Student: This site on the FlgO domain-containing protein mixes greasy side chains with charged ones and loop backbone. How does a binder cover the first while satisfying the rest?

The target is: MKRLASPLLALLLAALAGCAQTSGPSYESARNSPFIQANHQAANALLQQLPGSGSTMIIATLVNVDALDRSSTMGRLVSEQISVRFTQAGQRMVEMKFRNNVYISQSQGELMLTREIHELANAHNAQAVIVGSYGESKDYVFINLKVIQPTTNVVLATHDYALPINDDVRVMLRAKRY

The starting minibinder, of 74 residues, is: SDEDEEIEEIMRKQMEYLKKIEEERGAEALSDEEKINLRLLTKKFRAGGGDLIALSAHYFIAMADLAAARRRRQ

The predicted pose of the binder on its target:
Amino acid sequence: MKRLASPLLALLLAALAGCAQTSGPSYESARNSPFIQANHQAANALLQQLPGSGSTMIIATLVNVDALDRSSTMGRLVSEQISVRFTQAGQRMVEMKFRNNVYISQSQGELMLTREIHELANAHNAQAVIVGSYGESKDYVFINLKVIQPTTNVVLATHDYALPINDDVRVMLRAKRY
Amino acid sequence: SDEDEEIEEIMRKQMEYLKKIEEERGAEALSDEEKINLRLLTKKFRAGGGDLIALSAHYFIAMADLAAARRRRQ
Repeated sequence: MKRLASPLLALLLAALAGCAQTSGPSYESARNSPFIQANHQAANALLQQLPGSGSTMIIATLVNVDALDRSSTMGRLVSEQISVRFTQAGQRMVEMKFRNNVYISQSQGELMLTREIHELANAHNAQAVIVGSYGESKDYVFINLKVIQPTTNVVLATHDYALPINDDVRVMLRAKRY
Repeated sequence: SDEDEEIEEIMRKQMEYLKKIEEERGAEALSDEEKINLRLLTKKFRAGGGDLIALSAHYFIAMADLAAARRRRQ
């Protein structure tokens, strides 16, 4: 019965077509990256805890919980992707930078880090600062995000999530050597 | 930049000032904020000069944790 053998051949061909559909990176896979989607979802989780649009917010790159000296390419990209979502939600995003021409008092009563942060927030009339930290484990990067009111240090919003460490994330975690 | 080098020198002077207070008067002479600053600046200069933006972000996180701890004690 030649027709009964045809369904078995069709199953074999469907299996081979399924295997042939596996390919390297594409534009569509990049646009739908789990990395981007996780970071945008984290930004949405923060936005749900915050009042509506129109706030001015300062954002800093994410920092490693165990290293004070540097962030990573991963930390910078996470911060940028959060900033994209906040901007789309109608917030005004200001990148955290030290200012030129900072006047520095020689008195011992004012701490340098406190002054820079307060001056940045005041100059932009910022209502909040977005910060975050990350820690590497074997298979995941664990991320904590905070939205902090700069005058009271009150946490207005927070969110925890994790990113799987695939080869792309691993490269981004190590890129600080450049 | 030249401005980054000036800022780092000021931070080193602040670290040395806070260390002098701790050595002369004990750690209790430092406020909680001053203890956080001394800890972060000490780690920065032992690590060979860290990123000022990363240091500022760590400072914000530490200050938020301190504020939360103070609220829990009340």

Tutor: We can compare each mutant with the best design so far, initially that starting sequence. All structures and outcomes here come from computation, not experiment.

Student: Binder Y59, in helix 3, touches target L113, T114 and I117 and hydrogen-bonds to T114. Does Y59R make this a better binder?

Tutor: No, a worse one by prediction, with no reliable placement on the target. Charged arginine probably cannot replace the ring against those nonpolar neighbours.

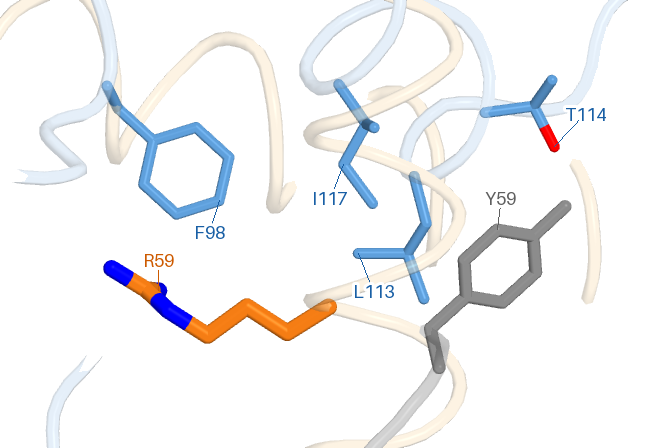
Y59R overlaid on the earlier pose near target L113, T114 and I117, with the old side chain gray, the new one orange and target residues blue. Here and below, any dashes link polar atoms that lie close in one sampled model; only those that persist from model to model count as bonds in the text.

Student: Binder L55, on the same helix, also rests against target L113. Is the interaction likely to be reinforced by L55F/Y59S?

Tutor: No, likely undermined, and the modelled complex is uncertain. Losing tyrosine again is a plausible cause, though L55F may contribute.

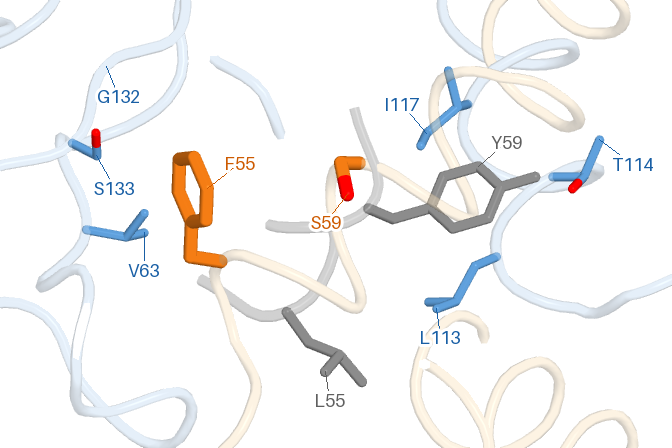
L55F/Y59S overlaid on the earlier pose near target L113, T114 and I117.

Student: Binder Y17, in helix 1, has no consistent partner. Does Y17F confer improved recognition of the target?

Tutor: No, predicted recognition is about the same. Phenylalanine finds no lasting contact either, so the hydroxyl seems dispensable, although contacts shift elsewhere. The swap is not kept.

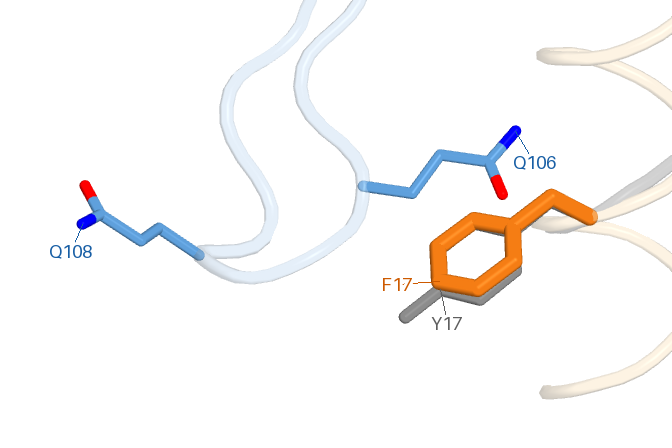
Y17F near target Q106 and Q108.

Student: Binder A64, in helix 3, sits against I148 on a target strand. Does A64I help or hurt?

Tutor: It is predicted to hurt, leaving no convincing bound arrangement. There may be too little room for a larger side chain.

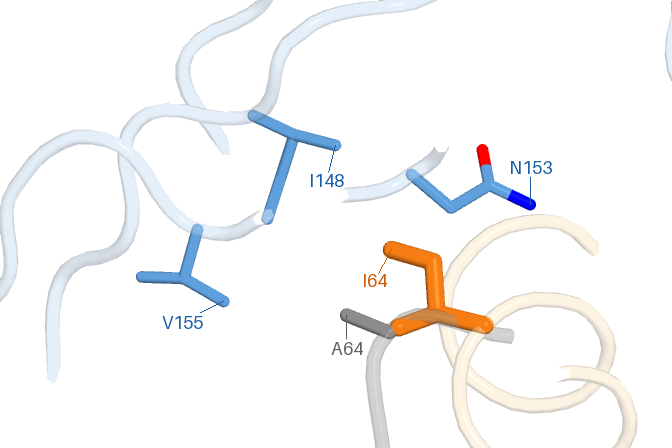
A64I near target I148, N153 and V155.

Student: Nearby, binder I61 touches target V131. Does I61L make this a better binder?

Tutor: No, it is predicted to be much the same. Leucine also meets V131, apparently doing the same nonpolar job. We keep isoleucine.

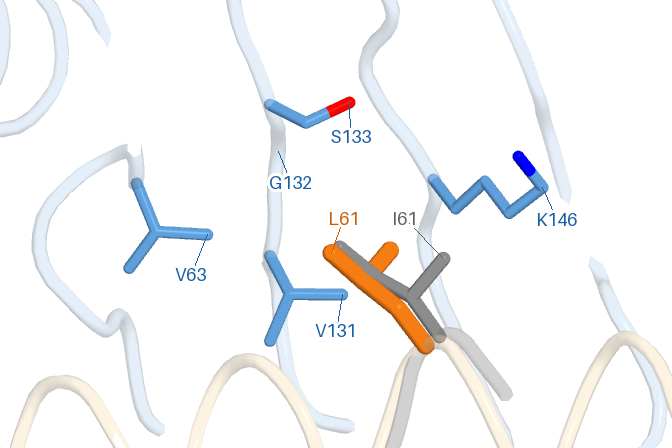
I61L near target V63, V131 and K146.

Student: In helix 1, binder E3 touches target N100, while binder Q14 lies against target L111 and M112 and hydrogen-bonds to the backbone of E110 and M112. Is E3D/Q14E likely to reinforce the interaction?

Tutor: No, it is expected to undermine it, and no dependable complex emerges. Glutamate lacks glutamine's hydrogen-bond donor, which could matter beside that backbone, but E3D is not ruled out.

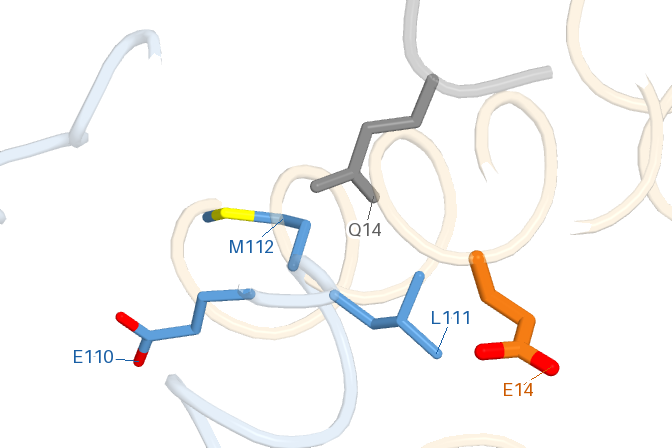
Q14E overlaid on the earlier pose near target E110, L111 and M112.

Student: Binder D51, in the loop before helix 3, shares a backbone-to-backbone hydrogen bond with target D69. Does D51M improve recognition?

Tutor: No, predicted recognition worsens, and the binder's position becomes unclear. That bond doesn't explain it, since methionine has the same backbone. Perhaps aspartate helps shape the loop.

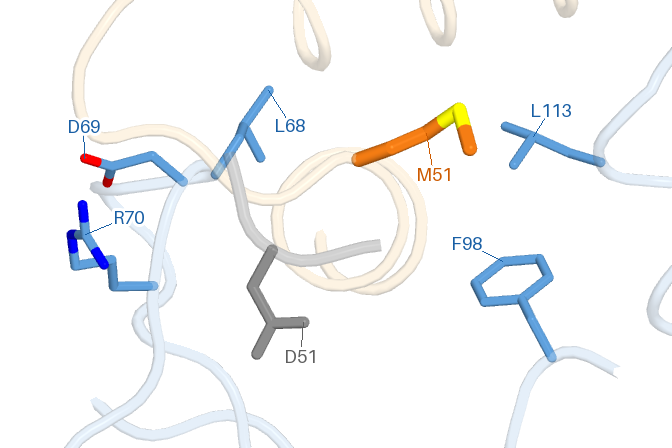
D51M overlaid on the earlier pose near target L68, D69 and R70.

Student: Binder I7, in helix 1, touches target F98 and M112, and binder I53, in helix 3, touches target M96 and K97. Does I7Y/I53L help or hurt?

Tutor: Neither, in the prediction. Tyrosine meets target M112 and hydrogen-bonds to E116, while leucine meets target M96 and F98. Gains and losses may cancel, and the start remains the best design so far.

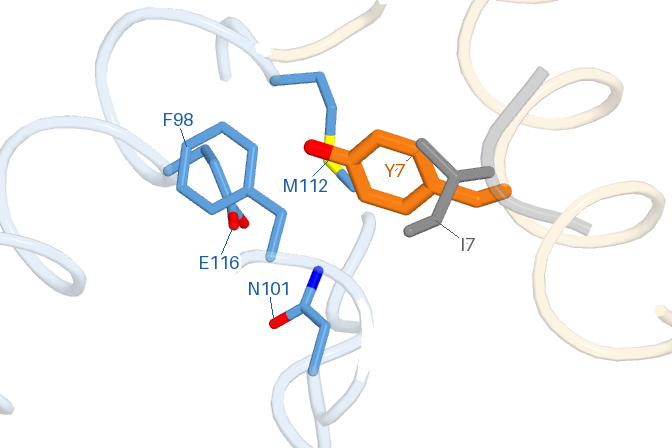
I7Y near target F98, M112 and E116.

Student: Binder Q14 has those hydrogen bonds to the backbone of target E110 and M112, while binder S56, in helix 3, only brushes target M96, F98 and I117. Does Q14V/S56F make this a better binder?

Tutor: No, it is predicted to be a worse one, with no well-defined fit to the target. Valine's side chain cannot make glutamine's hydrogen bonds, and phenylalanine may be too bulky at 56. Either swap could be responsible.

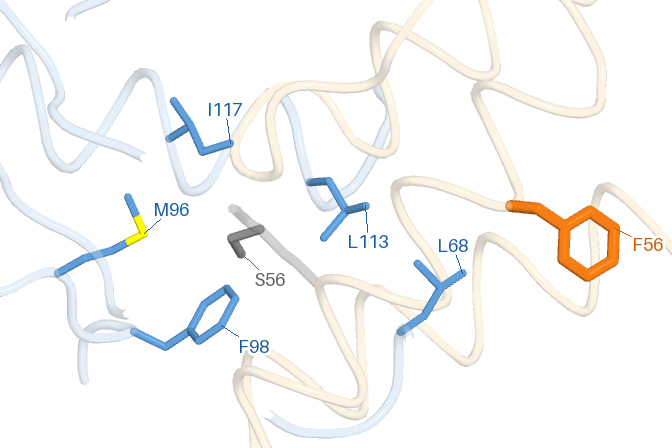
S56F overlaid on the earlier pose near target M96, F98 and I117.

Student: Binder F60, in helix 3, lies among target M96, I117, V129, I148 and P150. Is the interaction likely to be reinforced by F60I?

Tutor: Yes, by prediction it is, and we carry the swap forward. Isoleucine contacts target I117, V131 and I148. Elsewhere, binder S56 settles against target F98, while binder Q14 loses its bond to target E110. Isoleucine's shape may suit this hydrophobic patch better than the bulky ring.

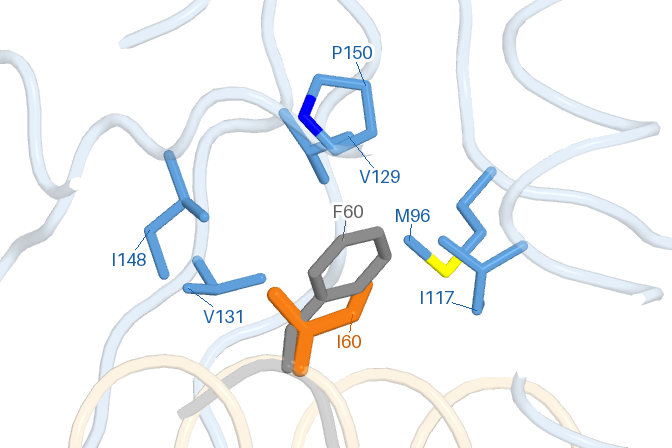
F60I near target M96, I117, V131 and I148.

Student: Binder A54, in helix 3, only grazes target V63 and L68, and binder I60 has the contacts you just described. Does A54V/I60V confer improved recognition?

Tutor: No, predicted recognition worsens severely, with no trustworthy placement. Valine might underfill the patch at 60 or crowd position 54; this mutant cannot separate the two.

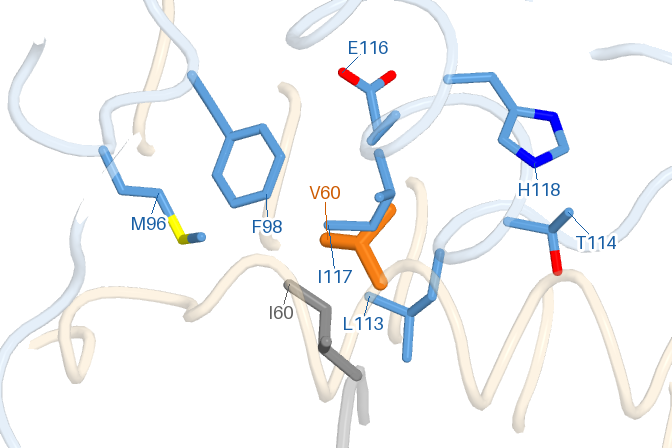
I60V overlaid on the earlier pose near target M96, F98 and I117.

Student: Binder D4, in helix 1, makes no regular contact, and binder S56, in helix 3, touches target F98. Does D4L/S56L help or hurt?

Tutor: It is predicted to help greatly, making this the best design so far. Binder L56 lies against target M96, E116 and I117, while binder L4 still has no lasting partner. Nonpolar burial by a suitably sized side chain at 56 is the likelier explanation, though neither swap appears alone.

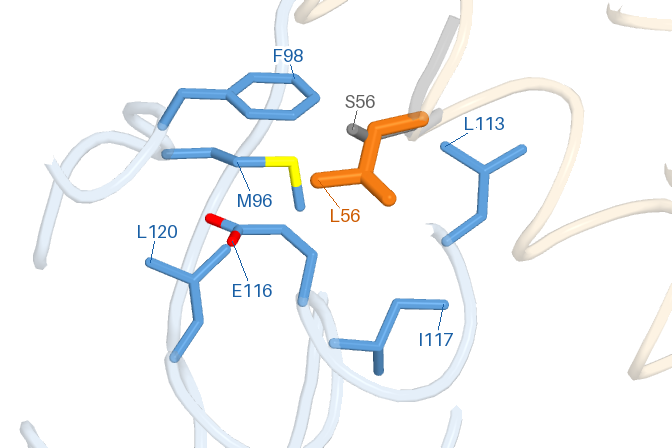
S56L near target M96, F98, E116 and I117.

Student: In helix 1, binder I10 touches target Y103 and M112, and binder M11 touches target F98 and M112. Does I10E/M11L make this a better binder?

Tutor: Yes, in the prediction it does, and both swaps stay. Glutamate lies against target I104 and M112, leucine against M112 and L113, and binder L55 regains target L113. The helix may sit more snugly here, but neither swap can take sole credit.

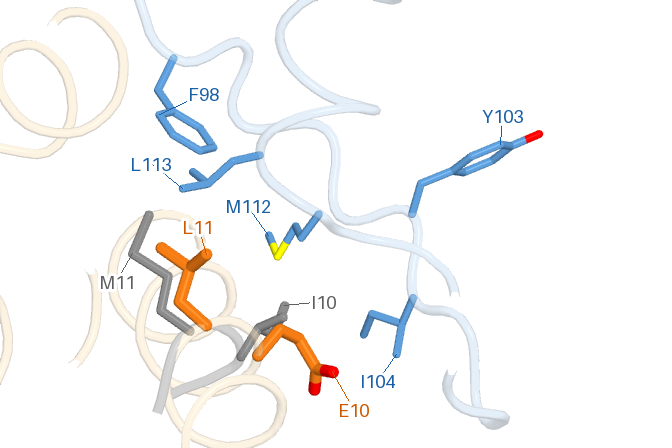
I10E/M11L near target I104, M112 and L113.

Student: Binder E10 now touches target I104 and M112, and binder I61 still meets target V131. Is E10D/I61Y likely to reinforce the interaction?

Tutor: No, it is predicted to leave it much as it is, so neither swap is kept. The shorter aspartate retains only target M112. Tyrosine spreads over target V131, G132, S133 and K146, hydrogen-bonding to N144 and the backbone of S133 and N144. The swaps may offset each other, or the new bonds may merely replace bonds to water.

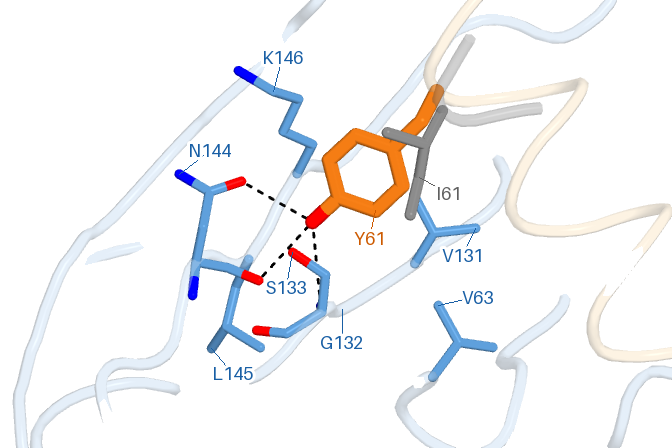
I61Y near target V131, S133, N144 and K146.

Student: With binder E10 back against target I104 and M112, and binder A64 against target I148, does E10D/A64E improve recognition?

Tutor: No, recognition is expected to be far worse, and no credible complex emerges. Suspicion falls on A64E, since E10D is tolerated alongside I61Y and enlarging 64 to isoleucine also fares poorly. Glutamate probably brings both bulk and charge into a tight nonpolar spot.

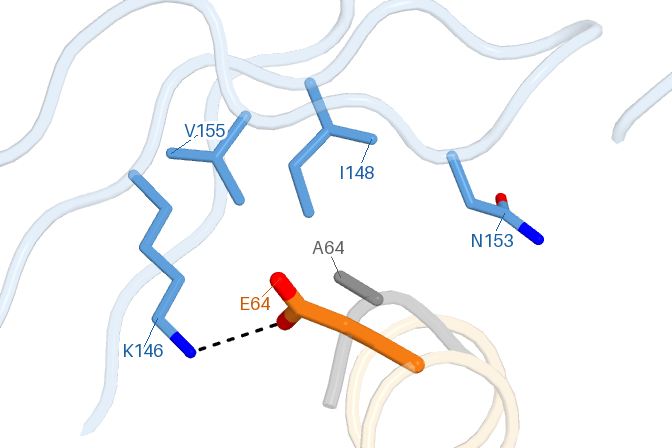
A64E near target K146, I148, N153 and V155.

Student: Which design comes out best overall?

Tutor: The one carrying D4L/I10E/M11L/S56L/F60I, predicted to bind far better than the start, with a confidently modelled interface.

Its sequence is: SDELEEIEEELRKQMEYLKKIEEERGAEALSDEEKINLRLLTKKFRAGGGDLIALLAHYIIAMADLAAARRRRQ

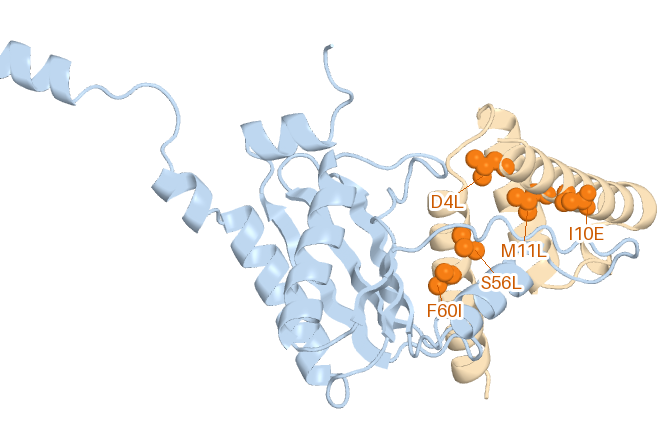
The final complex, with the target pale blue, the binder pale orange and side chains that differ from the start as orange spheres.

Student: So what does this target want from a binder?

Tutor: The predictions favor well-fitted, largely nonpolar side chains on the binder's helix 3: leucine at 56 and isoleucine at 60 against target M96 and I117, tyrosine at 59 by target T114, and small alanine at 64 against target I148. Binder position 61 is more permissive. On the binder's helix 1, they favor E10 with L11 around target M112, and Q14 bonding to the target's backbone. They argue against enlarging binder position 64 or putting methionine at 51, against replacing Y59 and, less certainly because the swaps come paired, against replacing Q14, using phenylalanine at 56, or placing valines at 54 and 60.